The starting design is an antibody Fv, a heavy and a light variable domain, and the prediction finds no dependable way for it to sit on its target, the sporulation protein YqfC from Anaerofustis (possibly one domain of it). Every structure and outcome here is computed, and none has been measured.

Target sequence: MKNFINDTKEKLTKSLQLPEEILLEKLNIEIMGNEKMNIINHKGIIFYSPENIRINTSSGLLSINGKDLLLSTLISEELIIEGQITSIEYII

Starting design: VH: EVQLVESGGGLVKPGGSLKLSCAASGFTFEDYNMSWVRQTPEKRLEWVAMILFDDDETYYPDSVKGRFTISRDNAKNTLYLQMSSLRSEDTAMYYCARGSFSLGFDYWGQGTLVTVSA VL: DIQMTQSPASQSASLGESVTITCLASQTVGILLAWYQQKPGKSPQLLIYAASNLADGVPSRFSGSGSGTKFSFKISSLQAEDFVSYYCQQIFGLPWTFGGGTKLEIK

Modelled complex:
Amino acid sequence: MKNFINDTKEKLTKSLQLPEEILLEKLNIEIMGNEKMNIINHKGIIFYSPENIRINTSSGLLSINGKDLLLSTLISEELIIEGQITSIEYII
Amino acid sequence: EVQLVESGGGLVKPGGSLKLSCAASGFTFEDYNMSWVRQTPEKRLEWVAMILFDDDETYYPDSVKGRFTISRDNAKNTLYLQMSSLRSEDTAMYYCARGSFSLGFDYWGQGTLVTVSA
Amino acid sequence: DIQMTQSPASQSASLGESVTITCLASQTVGILLAWYQQKPGKSPQLLIYAASNLADGVPSRFSGSGSGTKFSFKISSLQAEDFVSYYCQQIFGLPWTFGGGTKLEIK
């Protein structure tokens, strides 16, 4: 009991003491070749076409260009883009 | 609570014009794409206009392109649809809808009826 | 334009039964497909987005599946309030298009 309570309190304290950028759940982008892209902590898709996807993020508008772009996964905090990716840019 | 309230519908003759309004509340209106969707007397749903929040680009199907204009006033939290050269096939219930490519249309207003007849 | 063919146009069923509604797209729409419920005299309500995700507050008896060109929507254990109309919509390509609708009627 005592060790479990201390372990739980320590985890909560560490979580509360994490650097602000981690606590803000920053945008995370994983790219596998030029064919697959995993985006975590996005704020939703503004525009979708097979040639261009524009995504709202905490860091600004993200624009992804390519050919035959498809969304293979879309959940509240994660999306996966597949296709031929030709460019990725932030638009301020 | 998200609310969308349409107004401005009515009876109009073919060739006439009408301007619809949609008052938005309960969310940060300027951060969302907005659309108009209509439902015909045959209960078919048709998307008729969209305006993007990031650059105010507008999109229309061919059936209304050149006759309908979507616009927004973010200071008034209001979406508009200017309709001109109205035809009998434009008779429908017109809905204001909040939507995205992520979710589709997650909130709809109650609709405003537009009737186009001689 | 992407045509959405929804079937059946109407379906009769009894309380507690399960029903399945199908939408066929004339070309791939990936997973960018939504399902709506519309009660008489009301506007549509979102039930399912991205083919299979339940919208907030939607009971678990509703489900969706599919990708590409064929999509299914299922209601398990039908309740009295479920005997209304249902629509699919693709949000893959402009113009966005809806299926023709399915009216579900109680036997």
């Amino acid at each position: 009991m005592k060790n479990f309570i201390n372990d739980t309190k320590e985890k909560l304290t560490k979580s509360l003491q994490l650097p602000e950028e981690i606590l803000l759940e920053k945008l995370n982008i994983e790219i596998m070749g030029n064919e697959k892209m995993n985006i975590i902590n996005h704020k939703g898709i503004i525009f979708y076409s097979p040639e261009n996807i524009r995504i709202n993020t905490s860091s600004g508008l993200l624009s992804i260009n390519g050919k035959d772009l498809l969304l293979s996964t879309l959940i509240s905090e994660e999306l996966i883009i597949e296709g031929q990716i030709t460019s990725i840019e932030y638009i301020i | 609570e998200v609310q969308l309230v349409e107004s401005g519908g009515g009876l109009v003759k073919p060739g006439g014009s009408l301007k619809l309004s949609c008052a938005a509340s309960g969310f940060t209106f300027e951060d969302y794409n907005m659309s108009w969707v209509r439902q015909t007397p045959e209960k078919r749903l048709e998307w008729v206009a969209m305006i993007l929040f990031d650059d105010d680009e507008t999109y229309y199907p061919d059936s209304v392109k050149g006759r309908f204009t979507i616009s927004r006033d973010n200071a008034k939290n209001t979406l508009y649809l200017q309709m001109s050269s109205l035809r009998s096939e434009d008779t429908a219930m017109y809905y204001c809808a909040r939507g995205s490519f992520s979710l589709g249309f997650d909130y709809w207003g109650q609709g405003t009826l537009v009737t186009v007849s001689a | 334009d992407i045509q959405m063919t929804q079937s059946p146009a109407s379906q009769s069923a009894s309380l507690g039964e399960s029903v399945t509604i199908t939408c066929l797209a004339s070309q791939t729409v990936g997973i960018l497909l939504a399902w709506y419920q519309q009660k008489p005299g009301k506007s549509p309500q979102l039930l399912i987005y991205a083919a299979s995700n339940l919208a907030d507050g939607v009971p678990s008896r509703f489900s969706g599946s599919g990708s590409g060109t064929k999509f299914s929507f299922k209601i398990s254990s039908l309740q009295a309030e479920d005997f209304v109309s249902y629509y699919c919509q693709q949000i893959f390509g402009l113009p966005w298009t809806f299926g023709g609708g399915t009216k579900l009627e109680i036997k």

Residues are numbered sequentially along each chain, not by an antibody scheme. Antibody residues are marked heavy or light. Each trial makes its replacements on the template, the best design so far, and is compared with it.

## Trial 1: heavy F101W

Heavy F101 lies in CDR-H3, with no contacts to assign while the pose is uncertain. What does a larger aromatic ring do here?

Result: The replacement is computed to be favorable, and heavy F101W enters the template. The tryptophan rests against target I45, I46, F47 and Y48. Its broad ring probably gives this hydrophobic stretch more surface to settle against.

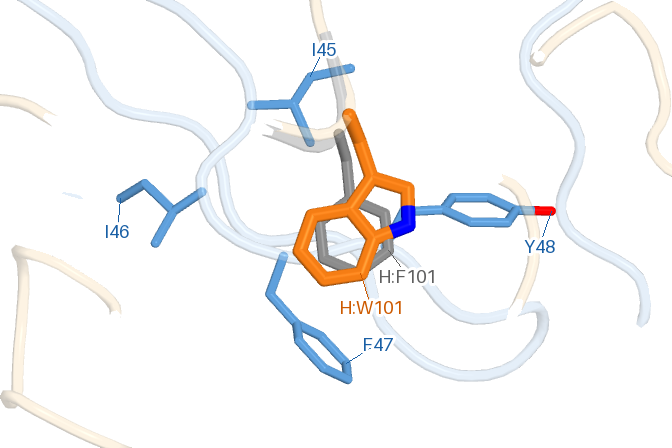
Heavy F101W beside target I45, I46, F47 and Y48, with the old side chain gray, the new one orange and target residues blue. Here and below, any dashes link polar atoms that lie close in one sampled model; the text follows the consensus of the predictions, so the two can differ.

## Trial 2: heavy N33H

Heavy N33, in CDR-H1, hydrogen-bonds to the backbone of target I46. Can histidine, also polar, take over?

Result: It is expected to hurt greatly, and the pose becomes uncertain. The bulkier ring may be unable to reproduce the geometry of asparagine's hydrogen bond.

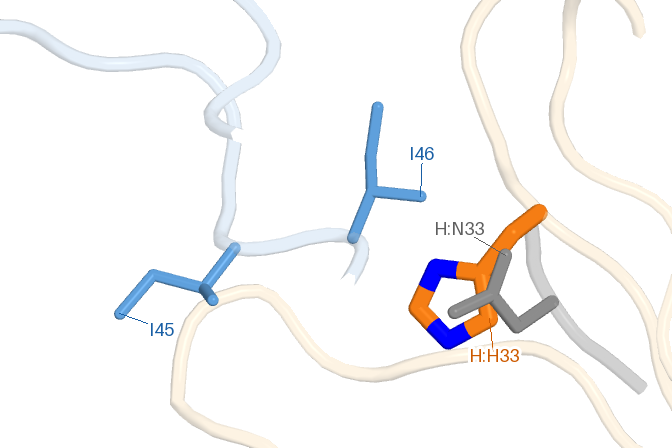
Heavy N33H with target I45 and I46.

## Trial 3: heavy L52E

Heavy L52, in CDR-H2, lies against target F47. What happens when it becomes an acid?

Result: The computed effect is strongly unfavorable, leaving no reliable pose. Glutamate likely gives up a hydrophobic contact while placing a charge where it is costly to bury.

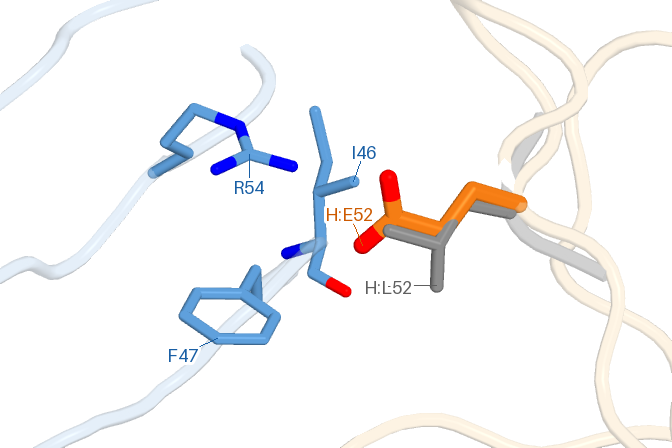
Heavy L52E laid onto the template's pose, with target I46, F47 and R54.

## Trial 4: heavy S102A, light F92D

Heavy S102, in CDR-H3, hydrogen-bonds to the backbone of target I45. Light F92, in CDR-L3, meets target Y48 and P50. How does the design take losing a hydroxyl and trading a ring for an acid?

Result: The pair is expected to hurt. Heavy A102 contacts target I45 and L74 without the hydrogen bond, and light D92 only grazes target Y48. Either loss could be responsible.

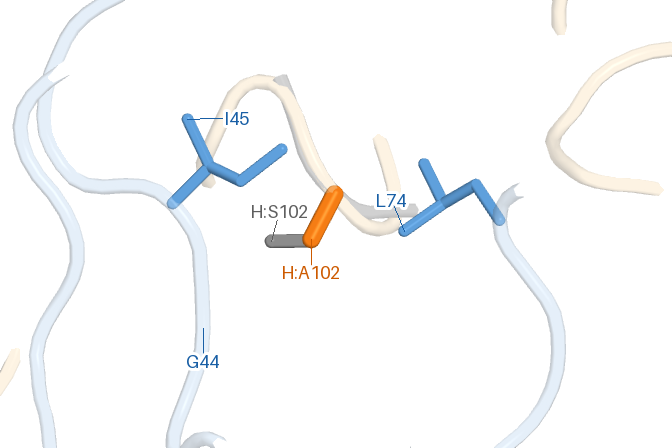
Heavy S102A with target G44, I45 and L74.

## Trial 5: heavy L52A

Heavy L52 is again the position, with its contact to target F47. Is a small nonpolar side chain enough?

Result: Alanine is computed to be unfavorable, though less so than glutamate, and the pose is again unsettled. Together, the two variants suggest that target F47 needs a hydrophobic partner large enough to reach it.

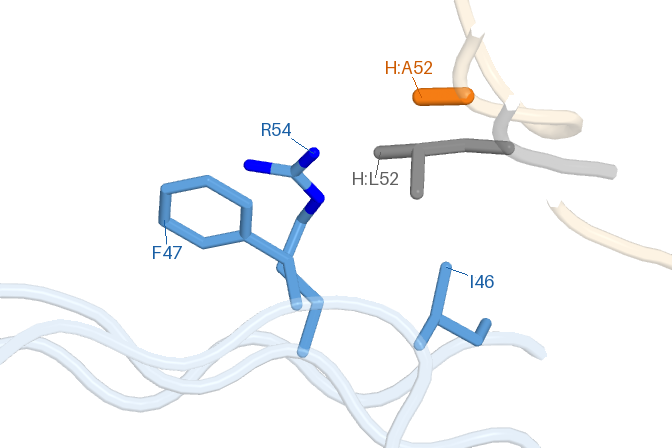
Heavy L52A with target I46, F47 and R54.

## Trial 6: heavy D54Q/S102W

Heavy D54, in CDR-H2, touches target I46 and L61 and forms a salt bridge with target R54. Heavy S102 bonds to the target I45 backbone. What follows from neutralizing one and enlarging the other?

Result: The combination is computed to be unfavorable, and the pose moves. Heavy Q54 keeps only target L61. Heavy W102 reaches target H42, I45, T73 and L79, while heavy W101 gains a hydrogen bond to the target Y48 backbone. These gains apparently fail to repay the lost salt bridge and serine bond, though the blame cannot be divided.

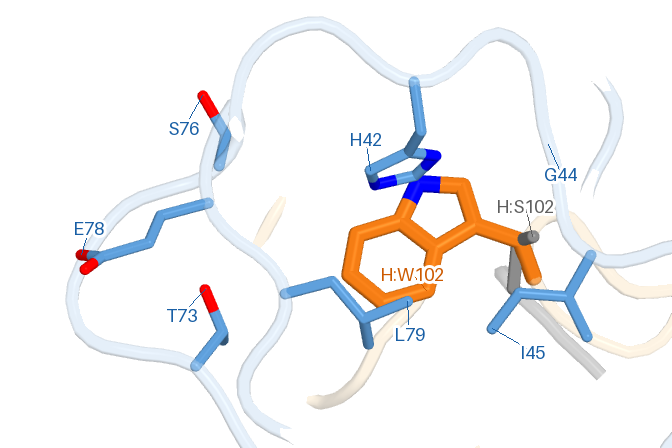
Heavy S102W with target H42, G44, I45, T73, S76, E78 and L79.

## Trial 7: heavy S100A, light N53W

Heavy S100, in CDR-H3, brushes target I45. Light N53, in CDR-L2, hydrogen-bonds to the backbone of target L74. What if both become nonpolar?

Result: This is expected to hurt badly, and no clear pose remains. Replacing a backbone-bonding amide with a bulky ring is a plausible cause, but the alanine may contribute.

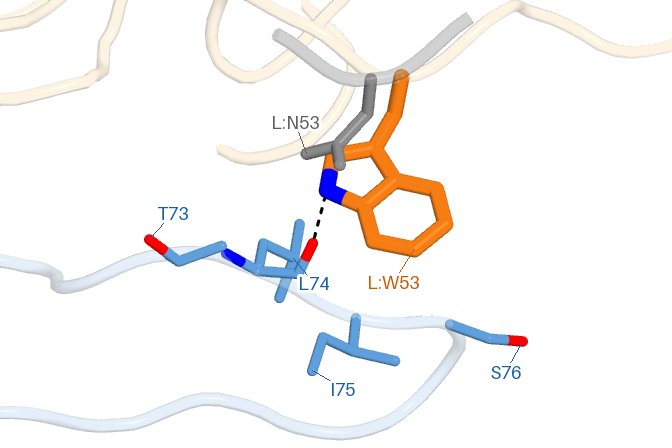
Light N53W with target T73, L74, I75 and S76.

## Trial 8: heavy F53L, light F92R

Heavy F53, in CDR-H2, rests on target I46 and N56, and light F92 on target Y48 and P50. Can leucine and arginine stand in for these rings?

Result: Together they are computed to be unfavorable, with the pose left in doubt. Both remove flat hydrophobic surface, which may explain the loss, but neither is tested alone.

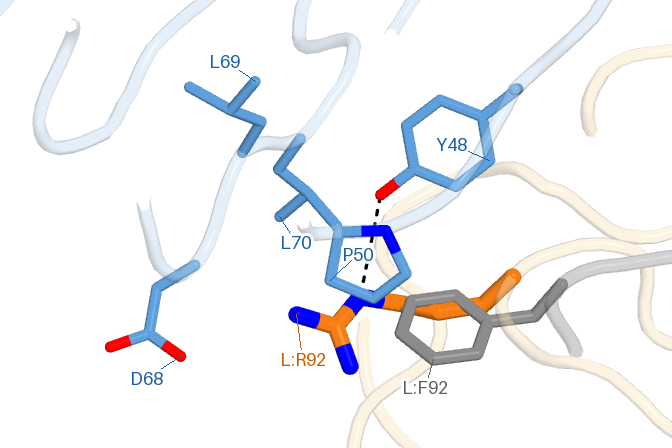
Light F92R with target Y48, P50, D68, L69 and L70.

## Trial 9: heavy S100L

Heavy S100 makes only glancing contact with target I45. What does a longer, hydrophobic side chain do?

Result: The computed outcome is essentially unchanged, so the template stays. Heavy L100 meets target I46, and heavy S102 gains contact with target I45 and L74. Added contacts need not add predicted affinity.

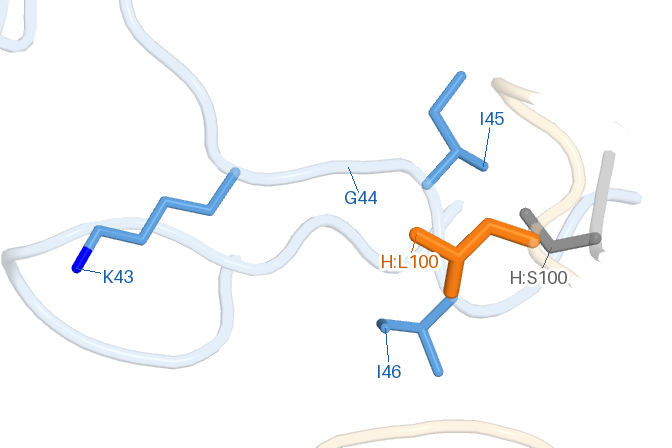
Heavy S100L with target K43, G44, I45 and I46.

## Trial 10: light L32F

Light L32, in CDR-L1, sits against target Y48 and L71. Does an aromatic ring change matters?

Result: It is expected to make little difference and is not kept. Light F32 holds target L71 and trades target Y48 for I45, while heavy D54 loses target L61. Either hydrophobic shape seems acceptable here.

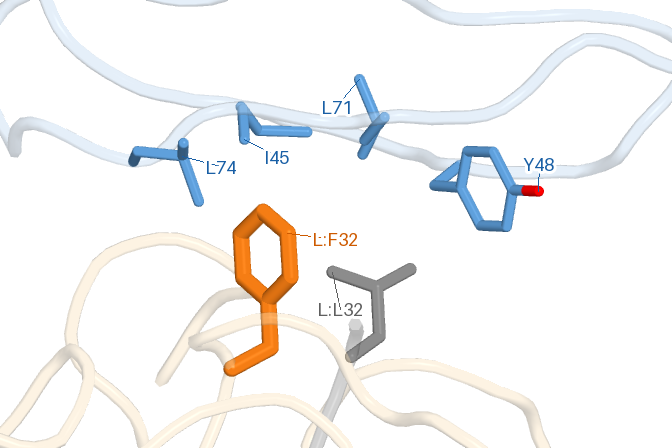
Light L32F with target I45, Y48, L71 and L74.

## Trial 11: light F92Y

Light F92 lies against target Y48 and P50. What does adding just a hydroxyl do?

Result: Tyrosine is computed to be highly unfavorable, and the pose loses definition. The hydroxyl may crowd the site or be buried without a partner. The aspartate and arginine variants also fit a preference for a nonpolar ring, although each came with another replacement.

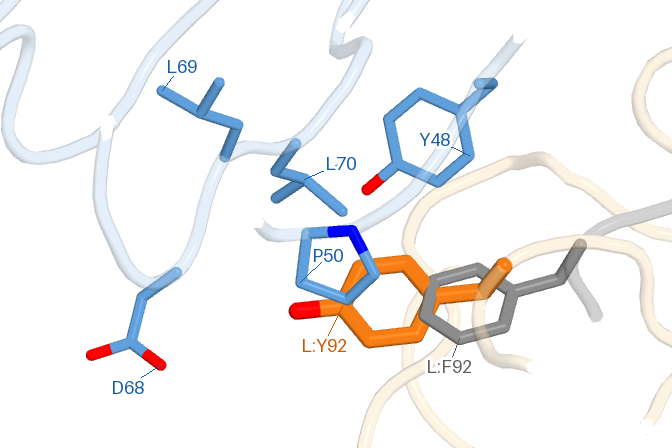
Light F92Y with target Y48, P50, D68, L69 and L70.

## Trial 12: heavy D56G

Heavy D56, in CDR-H2, has no persistent contact with the target. Does removing its side chain matter?

Result: The replacement is expected to help, and heavy D56G joins the template. Glycine makes no lasting contact either, and heavy D54 loses target L61, so contacts do not explain the gain. Glycine might ease the loop's turn or relieve repulsion among neighboring acids.

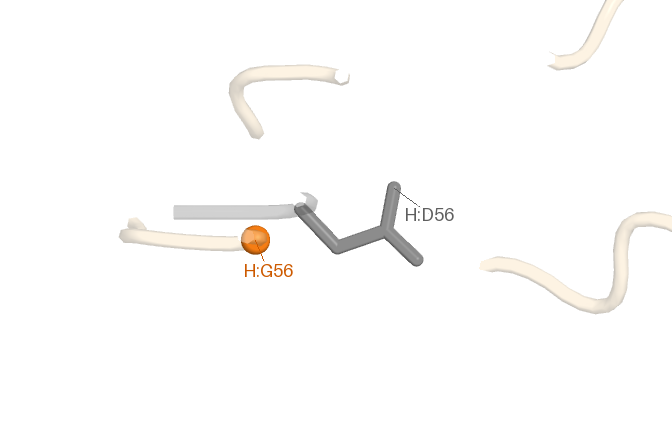
Heavy D56G, with no target residue close enough to be drawn.

## Trial 13: heavy D55N

Heavy D55, in CDR-H2, forms a salt bridge with target R54. What happens with the same shape but no charge?

Result: The replacement is computed to be about neutral and is set aside. Heavy N55 only skims target R54, and heavy F53 picks up target L61. This bridge appears dispensable, perhaps because heavy D54 can pair with the same arginine.

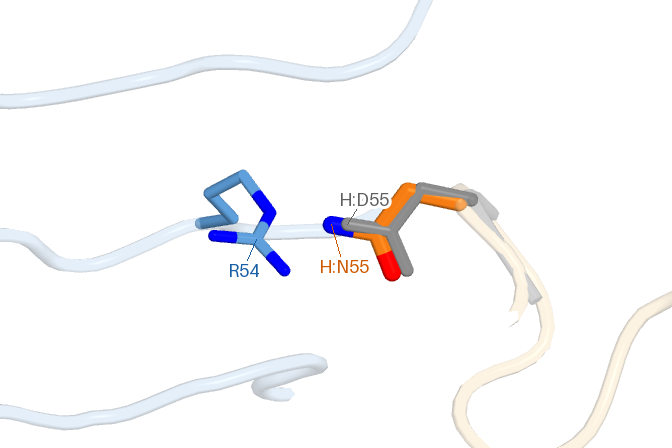
Heavy D55N with target R54.

## Trial 14: light G30V

Light G30, in CDR-L1, lightly touches target L70. How does a branched hydrophobic side chain fare beside that leucine?

Result: Valine is expected to hurt. It only grazes target L70 and L71, while light L32 loses target Y48. It may distort a loop shape that glycine permits.

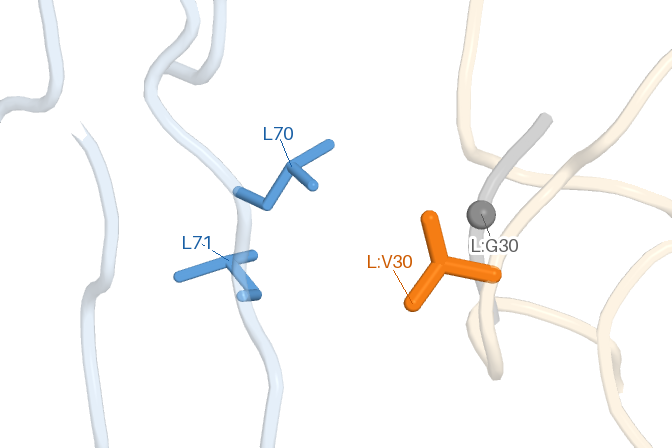
Light G30V with target L70 and L71.

## Trial 15: heavy G104A, light L94F

Neither heavy G104, in CDR-H3, nor light L94, in CDR-L3, is in regular contact with the target. What comes of enlarging both?

Result: The pair is computed to be strongly favorable, and both enter the template. Light F94 reaches target F47, while heavy A104 stays off the target. Heavy D54 regains target L61. Heavy W101 gives up its packing against target I45, I46 and F47 and takes up target H42 and G44. The new aromatic contact and a reshaped CDR-H3 could both contribute, and their shares cannot be separated.

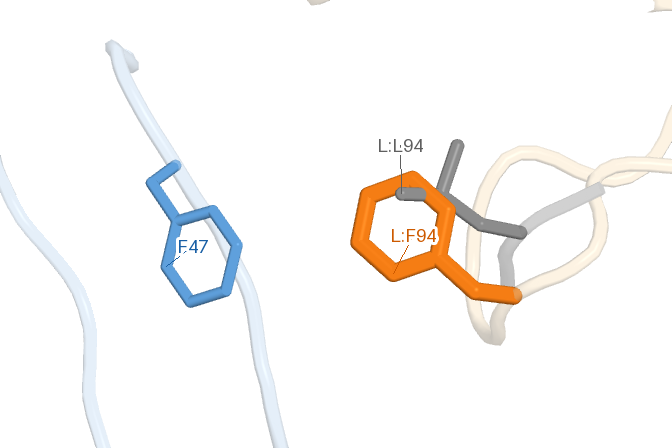
Light L94F with target F47.

## Trial 16: heavy W101F, light I31R

Heavy W101 now lies against target H42, G44, L74, I75 and S76, and its backbone hydrogen-bonds to that of target I45. Light I31, in CDR-L1, contacts target L71 and T73. What do a smaller ring and a positive charge do?

Result: They are expected to hurt severely. Heavy F101 keeps the backbone bond but packs only against target G44 and I46, and light R31 merely brushes target S72 and L74. Heavy M50 gains target F47, heavy L103 gains target I46, and heavy D54 shifts its packing from target I46 to R54. Lost hydrophobic coverage at both replaced positions is the likely cause. Trial 1 supports a role for tryptophan, but arginine's share is unknown.

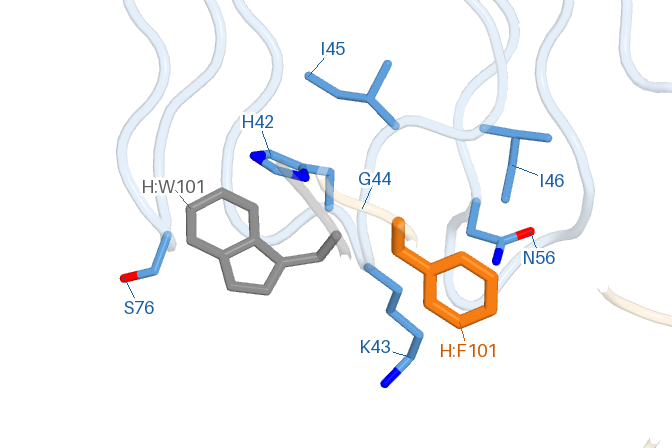
Heavy W101F with target H42, K43, G44, I45, I46, N56 and S76.

## Trial 17: light Y49M

Light Y49, a framework residue, just reaches target L74 and S76. Can flexible methionine take its place?

Result: The computed outcome hardly moves, and the template is retained. Light M49 has no consistent target contact, and heavy W101 loses target G44. The tyrosine's faint contacts probably contribute little.

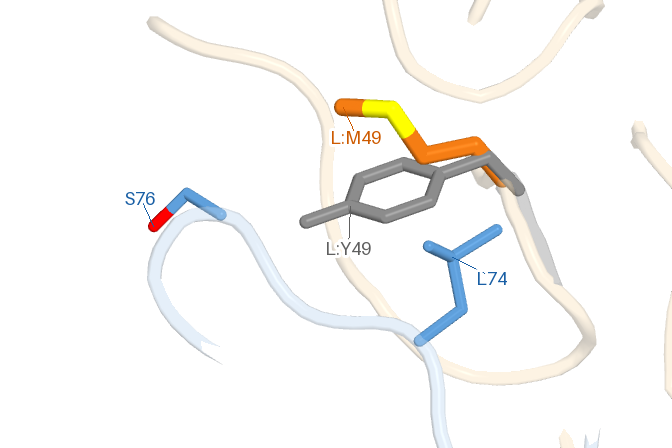
Light Y49M with target L74 and S76.

## The final design

The best design carries heavy D56G/F101W/G104A and light L94F. It is computed to be far more favorable than the start, with a confidently predicted interface.

Final design: VH: EVQLVESGGGLVKPGGSLKLSCAASGFTFEDYNMSWVRQTPEKRLEWVAMILFDDGETYYPDSVKGRFTISRDNAKNTLYLQMSSLRSEDTAMYYCARGSWSLAFDYWGQGTLVTVSA VL: DIQMTQSPASQSASLGESVTITCLASQTVGILLAWYQQKPGKSPQLLIYAASNLADGVPSRFSGSGSGTKFSFKISSLQAEDFVSYYCQQIFGFPWTFGGGTKLEIK

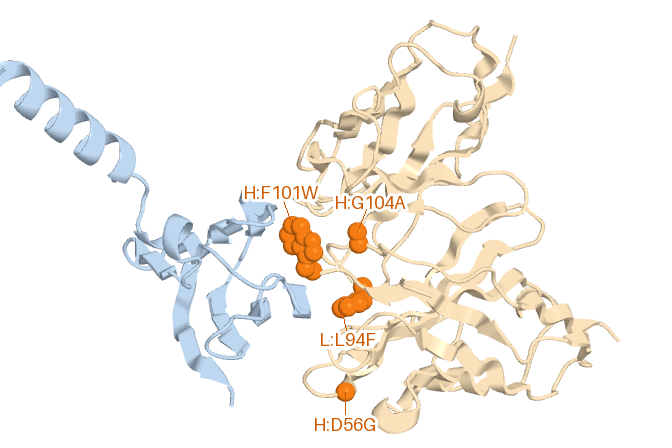
The whole final complex, with the target pale blue, the binder pale orange and side chains that differ from the start as orange spheres.

## What this target wants

The predictions favor hydrophobic cover for the target strand from I45 to Y48. Target F47 is met by heavy L52, heavy Y59 and light F94, target I46 by heavy F53, target I45 by heavy L103, and target Y48 by light L32 and F92. Tryptophan at heavy 101 spans target H42 and G44 and the stretch from L74 to S76. Light I31, L32 and A50 cover target L71, T73 and L74, with phenylalanine also tolerated at light 32.

Among polar contacts, the predictions favor asparagine at heavy 33 for the target I46 backbone, and they retain the backbone bond between heavy 101 and target I45. Heavy D54 and D55 pair with target R54, though the charge at heavy 55 appears optional. Off the interface, glycine is favored at heavy 56, while alanine at heavy 104 is supported only together with light F94.

The predictions argue against shrinking or charging heavy L52, putting histidine at heavy 33, adding a hydroxyl to light F92 and placing valine at light 30. Paired replacements suggest, less firmly, avoiding charges at light 31 and 92 and tryptophan at light 53 or heavy 102.